Designing a minibinder for a bacterial anticodon-binding domain

The target is a Burkholderiaceae protein containing a class I aminoacyl-tRNA synthetase anticodon-binding domain.

Target sequence: MRDKAKFAEDVRNHVCNVLLSEGMIDLAFDAKLTCDEVLDTLQPLLTRNTPFRAQTLLHSALADPRRTLDVLDSTLSTLKQLPQWHASALQDAVTQAAALHEIAAPNAHVICKCWMLFGPSPLNVYSCMQALGRDSVCRRCEAVLESFRSNLMVS

Starting design: MRRRRRRRTRRERRRRRRRIRIFARVVEEEAEKLYDKYGDEDGIEEAIKEIIKKAFEEIYKEEQ

Backbone model:
Amino acid sequence: MRDKAKFAEDVRNHVCNVLLSEGMIDLAFDAKLTCDEVLDTLQPLLTRNTPFRAQTLLHSALADPRRTLDVLDSTLSTLKQLPQWHASALQDAVTQAAALHEIAAPNAHVICKCWMLFGPSPLNVYSCMQALGRDSVCRRCEAVLESFRSNLMVS
Amino acid sequence: MRRRRRRRTRRERRRRRRRIRIFARVVEEEAEKLYDKYGDEDGIEEAIKEIIKKAFEEIYKEEQ
Repeated sequence: MRDKAKFAEDVRNHVCNVLLSEGMIDLAFDAKLTCDEVLDTLQPLLTRNTPFRAQTLLHSALADPRRTLDVLDSTLSTLKQLPQWHASALQDAVTQAAALHEIAAPNAHVICKCWMLFGPSPLNVYSCMQALGRDSVCRRCEAVLESFRSNLMVS
Repeated sequence: MRRRRRRRTRRERRRRRRRIRIFARVVEEEAEKLYDKYGDEDGIEEAIKEIIKKAFEEIYKEEQ
């Protein structure tokens, strides 16, 4: 249970971090999306970490679970140490981490959308990572990695 | 084409700033109020949805 001030701070941070730096407001107005359609598009960013859904999607994404695990590991390490936290740097980091394991850029983007957005989305995944910030993104990636490792050990 | 793109970019920035200002105002007005409704559970997602809805409605009204 949260106190009132912490609750309000969390609400403010989520709205500001996601909406104001993502350009989602402009996208919705220009495309004439309804409020429900905007909320559906934002749902992955508003939901607290759900590693089981991401793990299921990742298991399917490349049909190569070991290499997928290696990409996630390298991605997390790179993101923790990335000097500049903006969309183009994030895209380069994710692409380079995947390339270390012979995964081409299109598949690197698919993997990233799986653990960030739980599948296909009109949102730019790297803009979403920029908006959520290093700590939130890394925590999300860590939770997915842990779930994925656990699933591979059981199966 | 560059001159038209530059002028359109300036208009887009002003529009974006106005929309951001509206969202910031709605967030400031509503965040603590929603504690009574959503603070006892994992309701922060619902509080955020309600704020987004209110702000979006105000922007649509402003731009009509």

The 64-residue binder lays two helices against a mostly helical surface. In the first, R16 and R19 form salt bridges with target D26, while F23, V27 and A31 make nonpolar contacts. Y35 and Y38, in the connecting loop, meet target F7. The second helix runs from target F7 and V11, past L46 and L39, to F29.

All structures and binding effects here come from computation, not experiment. Each candidate is compared with the working design, the best so far, and its substitutions are kept only if it improves on that design.

1. R15→D + R19→K + L34→I. Binder R15 has no stable partner, R19 lies against target I25 and F29 and pairs with D26, and L34 grazes target F7. Predicted affinity is lower. The candidate has no reliable placement on the target. An aspartate near acidic target D26 may be repelled, but the three changes cannot be separated.

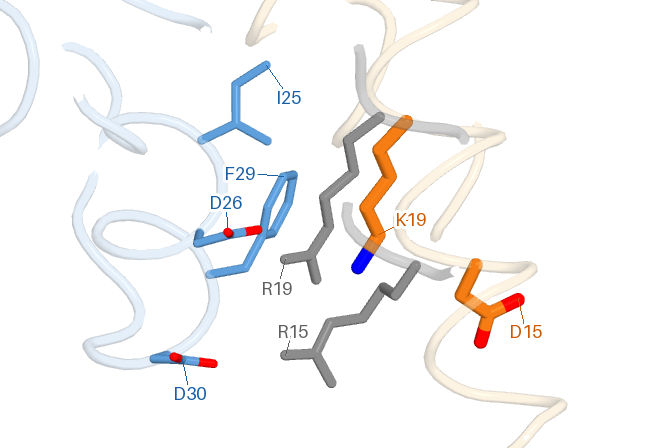
R19→K and R15→D near target I25, D26, F29 and D30, with old side chains gray, new ones orange and target residues blue. Throughout, dashed lines are the polar contacts of just the one model drawn; a bond that most other predictions lack is treated as absent in the text.

2. R15→W + E45→F + A47→E. Binder R15 makes no lasting contact, E45 hydrogen-bonds to target Q43 and touches L46, and A47 meets target F7. Predicted binding is essentially unchanged. F45 spreads over target L46, T47 and R48, while W15 and E47 find no partner. Binder I48 loses target H14 and V15, so gains and losses may cancel.

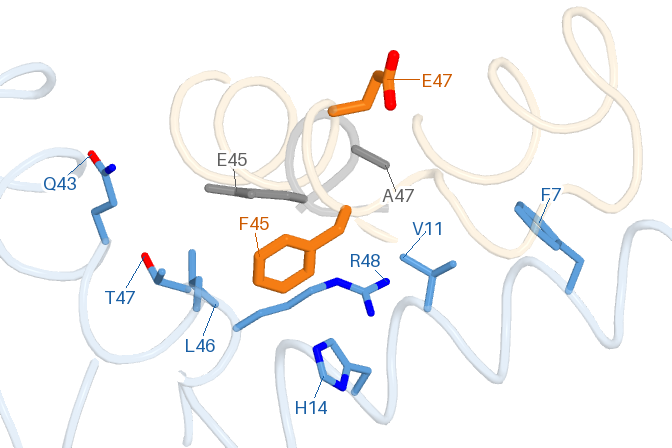
E45→F and A47→E with target F7, V11, H14, Q43 and L46 to R48.

3. L34→D + Y35→F + E45→K. Binder L34 brushes target F7, Y35 hydrogen-bonds to the target R2 backbone and covers D3, K4 and F7, and E45 contacts target Q43 and L46. This candidate is expected to be a weaker binder. Its position is uncertain. A carboxylate beside target F7, or a lysine near target R48, could be responsible.

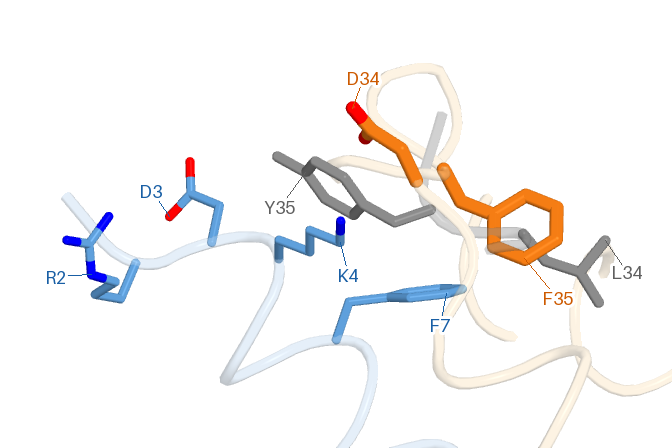
Y35→F and L34→D beside target R2, D3, K4 and F7.

4. Y38→W + A47→Y + F56→W. Binder Y38 and A47 both touch target F7, and F56 rests on target A28 and V38. The candidate comes out behind in the prediction, with no well-defined complex. All three side chains grow, so crowding is a plausible cause.

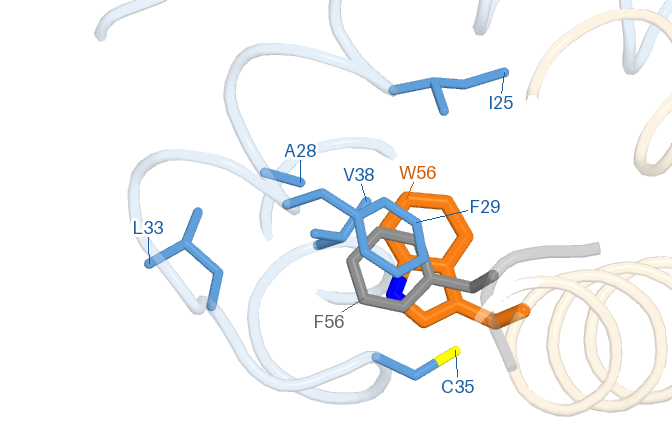
F56→W among target I25, A28, F29, L33, C35 and V38.

5. R15→E + I20→V + L34→R. Binder R15 lacks a steady partner, while I20 and L34 only skim target L20 and F7, respectively. Predicted binding is reduced, and the binder cannot be placed reliably. As in candidate 1, position 15 turns acidic and L34 is replaced, so either could matter.

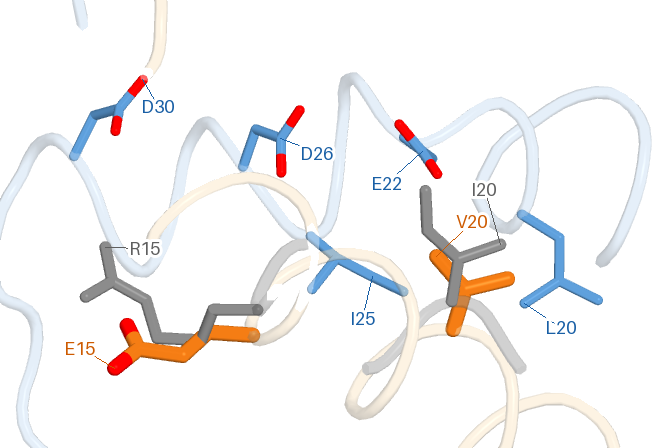
I20→V and R15→E near target L20, E22, I25, D26 and D30.

6. F56→A. The binder's ring sits against target A28 and V38. Predicted affinity stays about level. A56 touches target F29 and C35, and binder Y60 picks up target V38. That compensation may explain why the ring is dispensable here.

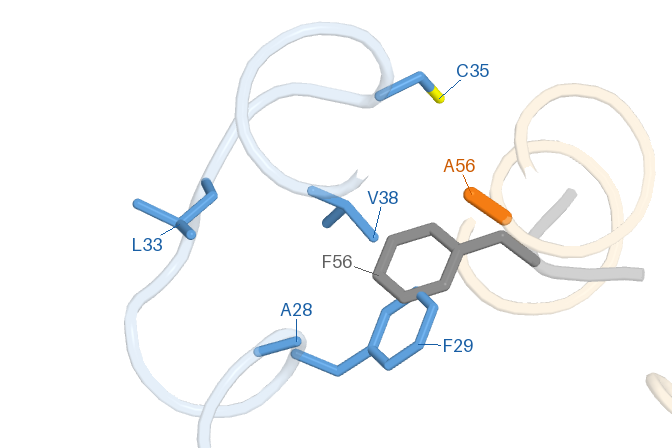
F56→A with target A28, F29, L33, C35 and V38.

7. E32→Y + Y38→S + E45→P. These binder residues contact, in order, target K4, F7, and Q43 with L46. The combination is computed to be unfavorable and yields no dependable binding arrangement. Proline lacks the backbone NH used in helical hydrogen bonding and may distort the second helix, though it is not tested alone.

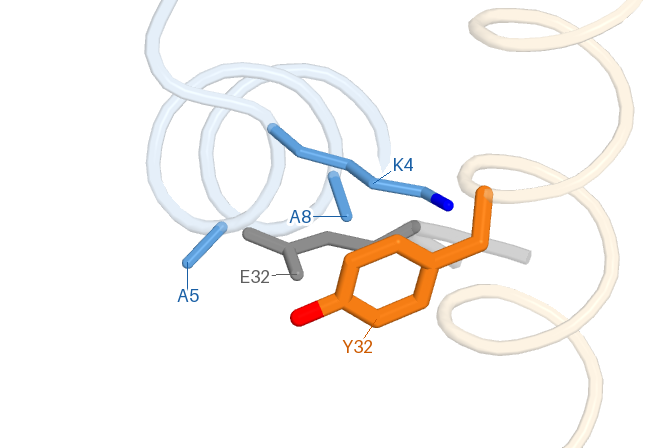
E32→Y beside target K4, A5 and A8.

8. A31→F + Y35→S + E45→F. Binder A31 fits against target A8 and V11, Y35 covers target R2 to K4 and F7, and E45 meets target Q43 and L46. Predicted affinity is lower, and the model settles on no clear position. Since candidate 2 accommodates F45, the likelier causes are added bulk at 31 or the missing ring at 35.

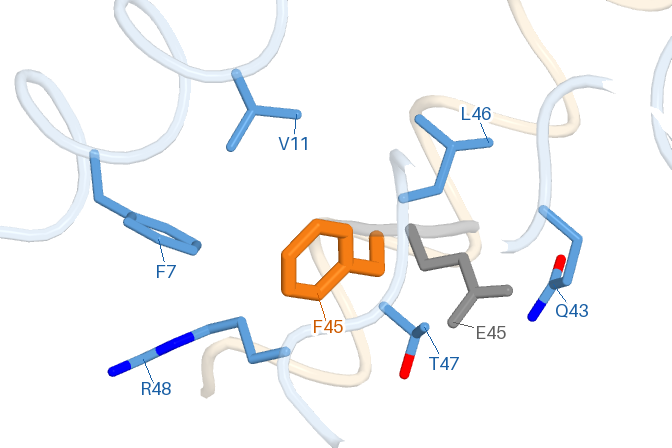
E45→F with target F7, V11, Q43 and L46 to R48.

9. E28→R. The binder's glutamate makes only glancing contact with target R12. Predicted binding is about the same. R28 has no regular partner, suggesting that charge here matters little in this design.

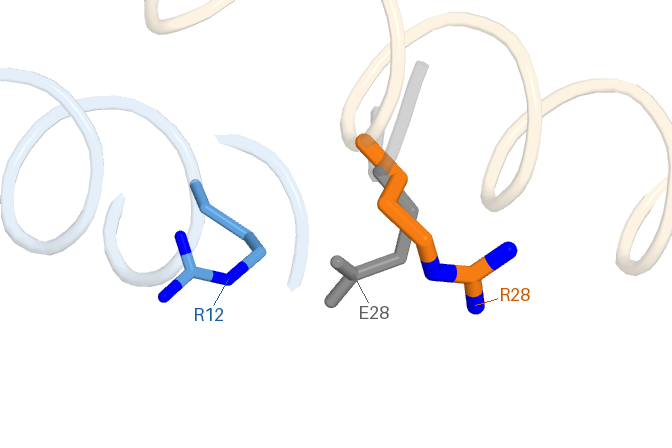
E28→R near target R12.

10. F23→L + Y35→F + I48→S. Binder F23 touches target L19 and I25, Y35 bonds to the target R2 backbone and covers D3, K4 and F7, and I48 contacts target V11, H14, V15 and L46. The candidate is expected to be a stronger binder and becomes the working design. L23 adds target L20, F35 loses only the hydrogen bond, and S48 keeps just faint contacts. Binder I44 and A47 gain target H14 and V11, respectively. Smaller side chains may let the helix settle differently, but no single substitution can be credited.

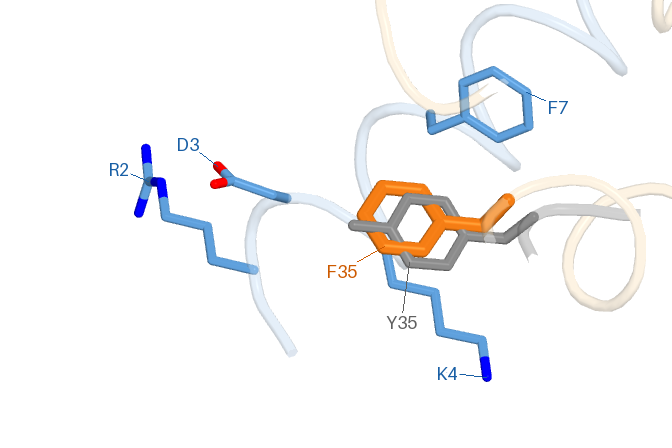
Y35→F beside target R2, D3, K4 and F7.

11. I52→K. The binder's isoleucine nestles among target V15, L19, L39 and L46. Predicted affinity is far lower, and no credible complex emerges. This pocket offers nothing to neutralize a lysine, so the cost probably comes from burying a charge.

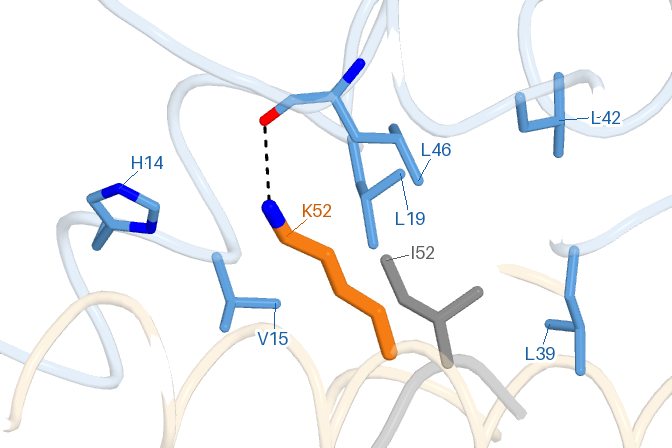
I52→K amid target H14, V15, L19, L39, L42 and L46.

12. A24→L + A31→Q + I44→V. Binder A24 has no consistent contact, A31 touches target A8 and V11, and I44 meets target F7, D10, V11 and H14. The prediction shows no real change. L24 grazes target C16 and L20, Q31 retains only A8, and V44 keeps the isoleucine's partners. A flat result can hide opposing effects.

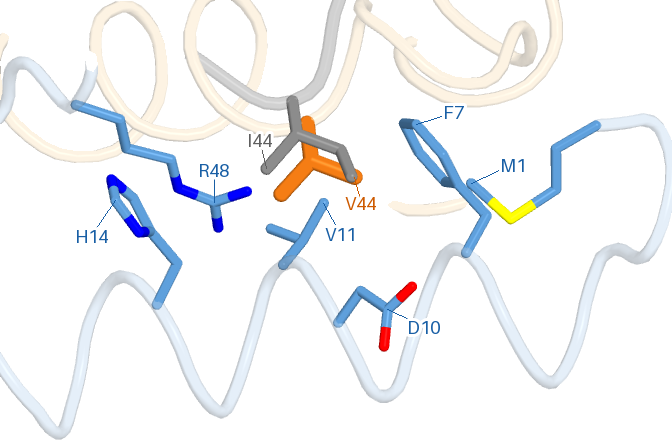
I44→V with target M1, F7, D10, V11, H14 and R48.

13. E32→R + Y38→R + E45→F. Binder E32 lies against target K4 and A8, Y38 touches target F7, and E45 contacts target L46 and T47, hydrogen-bonding to Q43 and T47. Predicted binding is greatly improved, and all three are carried forward. F45 covers target H14, L46, T47 and R48, whereas the new arginines make little or no contact. Binder L34 gains target F7 and V11 as A31 loses A8 and V11. The ring is the likeliest contributor, although candidates 2 and 8 show that it does not guarantee a gain.

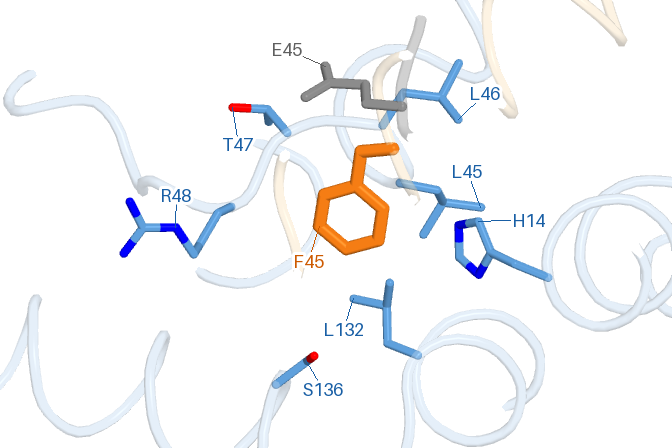
E45→F among target H14, L45 to R48, L132 and S136.

14. R8→Y + F35→Y + K53→Q. Binder R8 forms a salt bridge with target D26, F35 lightly brushes target K4 and F7, and K53 lies along target L39. This candidate falls behind in the prediction. Y8 hydrogen-bonds to target D26, Y35 regains the target R2 backbone bond, and Q53 keeps L39. Losing the salt bridge, along with binder R19 and L23's contact with target I25, may outweigh the restored bond.

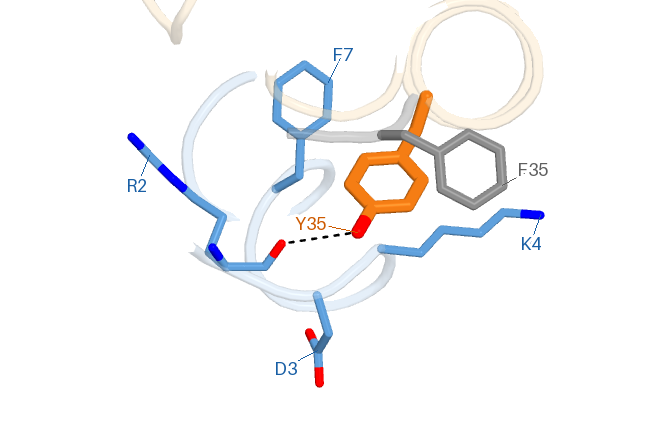
F35→Y beside target R2, D3, K4 and F7.

15. F45→E. The binder's ring spans target H14, L46, T47 and R48. The substitution is computed to be strongly unfavorable. E45 retains only target H14, and binder L34 loses target F7 and V11. This single change isolates position 45 as important in the working design, probably because a broad nonpolar face covers the patch better than a carboxylate.

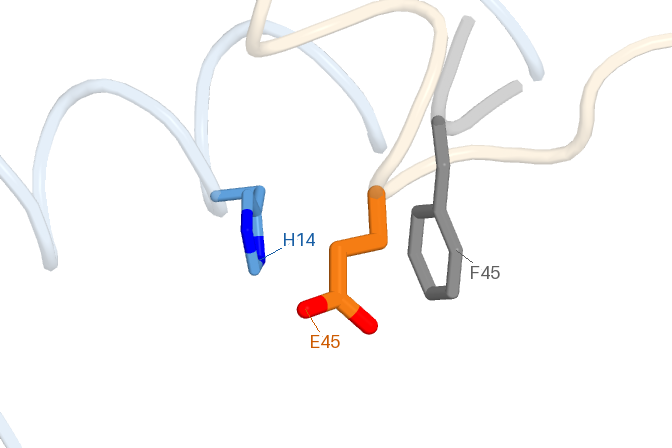
F45→E beside target H14, with the previous binder overlaid on the new pose.

16. I44→V. The binder's isoleucine contacts target F7, D10, V11 and H14. Predicted affinity is higher, and V44 joins the working design. It keeps the same partners, while binder L34, F35 and K37 gain target A8, A5 and F7, respectively, and a few other contacts lapse. One less carbon may let the loop seat better. Candidate 12 shows no net gain with V44, but it has different companions and lacks F45.

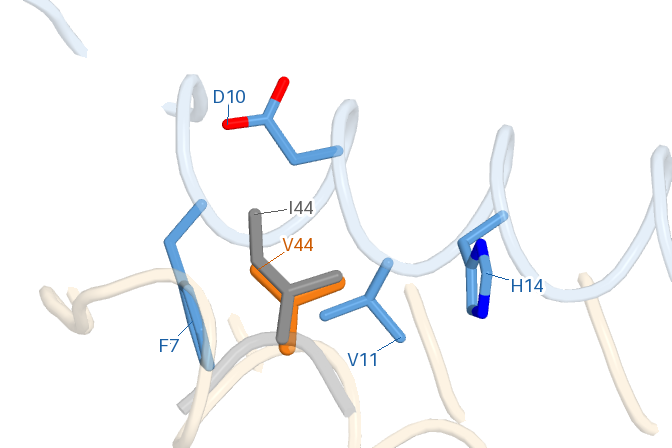
I44→V against target F7, D10, V11 and H14.

17. E41→D. The binder's glutamate forms salt bridges with target R48 and R139 and a hydrogen bond with S136. The candidate is expected to be a much weaker binder. D41 holds target R48 but loses the other two. The charge is the same, so the shorter reach is the likely cause.

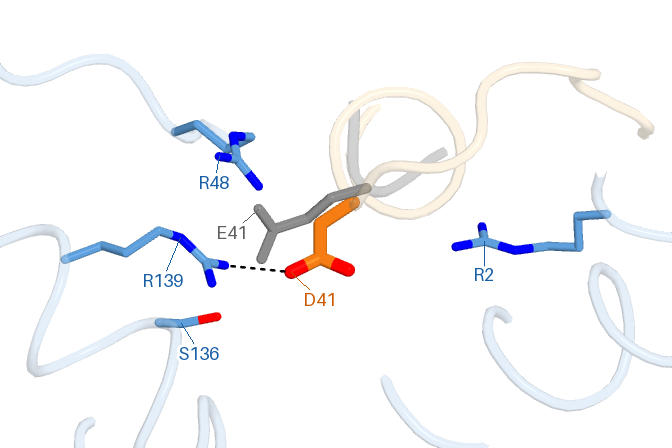
E41→D with target R2, R48, S136 and R139.

18. R8→Y + D40→G + F45→E. Binder R8 pairs with target D26, D40 skims target F7, and F45 covers target H14, L46, T47, R48 and L132. Predicted binding is sharply reduced. Y8 and G40 make only faint contacts, and E45 forms a salt bridge with target R48 but loses the rest of the patch. Together with candidate 15, this suggests that an ion pair cannot replace the ring.

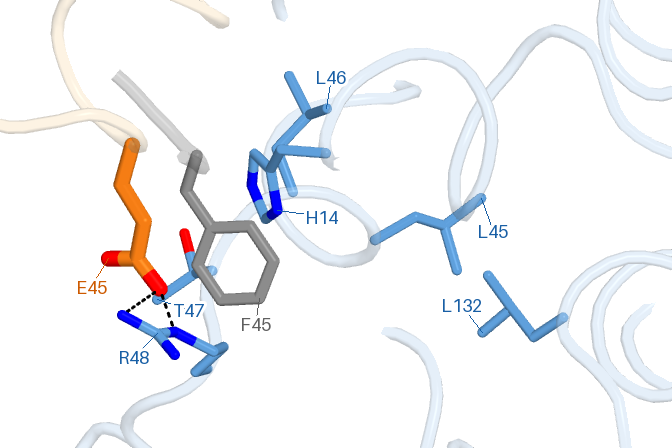
F45→E among target H14, L45 to R48 and L132.

The best design is candidate 16, which carries F23→L + E32→R + Y35→F + Y38→R + I44→V + E45→F + I48→S. It is predicted to bind far better than the start, with a confidently modelled interface.

Final design: MRRRRRRRTRRERRRRRRRIRILARVVEEEARKLFDKRGDEDGVFEASKEIIKKAFEEIYKEEQ

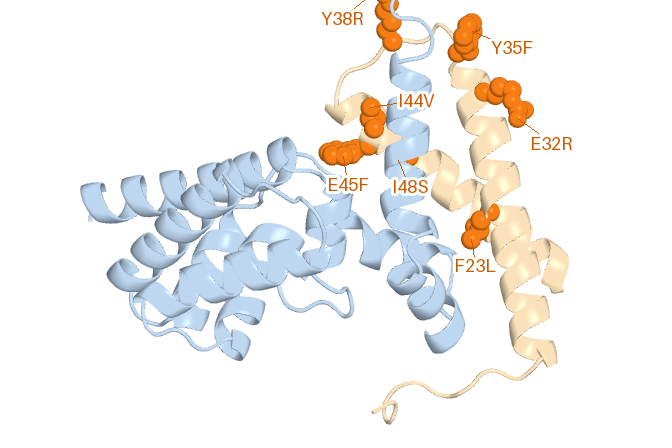
The whole final complex, with the target pale blue, the binder pale orange and side chains that differ from the start as orange spheres.

The predictions most clearly favor four binder residues. Position 52 suits a hydrophobic side chain, here isoleucine, among target V15, L19, L39, L42 and L46. Position 45 suits phenylalanine across target H14, L46 to R48 and L132. Position 41 calls for glutamate, long enough to join target R48, S136 and R139. In that setting, position 44 prefers a compact valine against target F7 and V11.

With less direct evidence, they favor keeping arginines at binder 8 and 16 opposite acidic target D26, and nonpolar L34 and F35 along target K4 to V11. Binder positions 28 and 56 appear tolerant, at least in the starting design. The changes to avoid are lysine at 52, glutamate at 45 and a shortened acid at 41. Proline in the second helix and several bulky additions at once also look risky, though they are tested only in combination.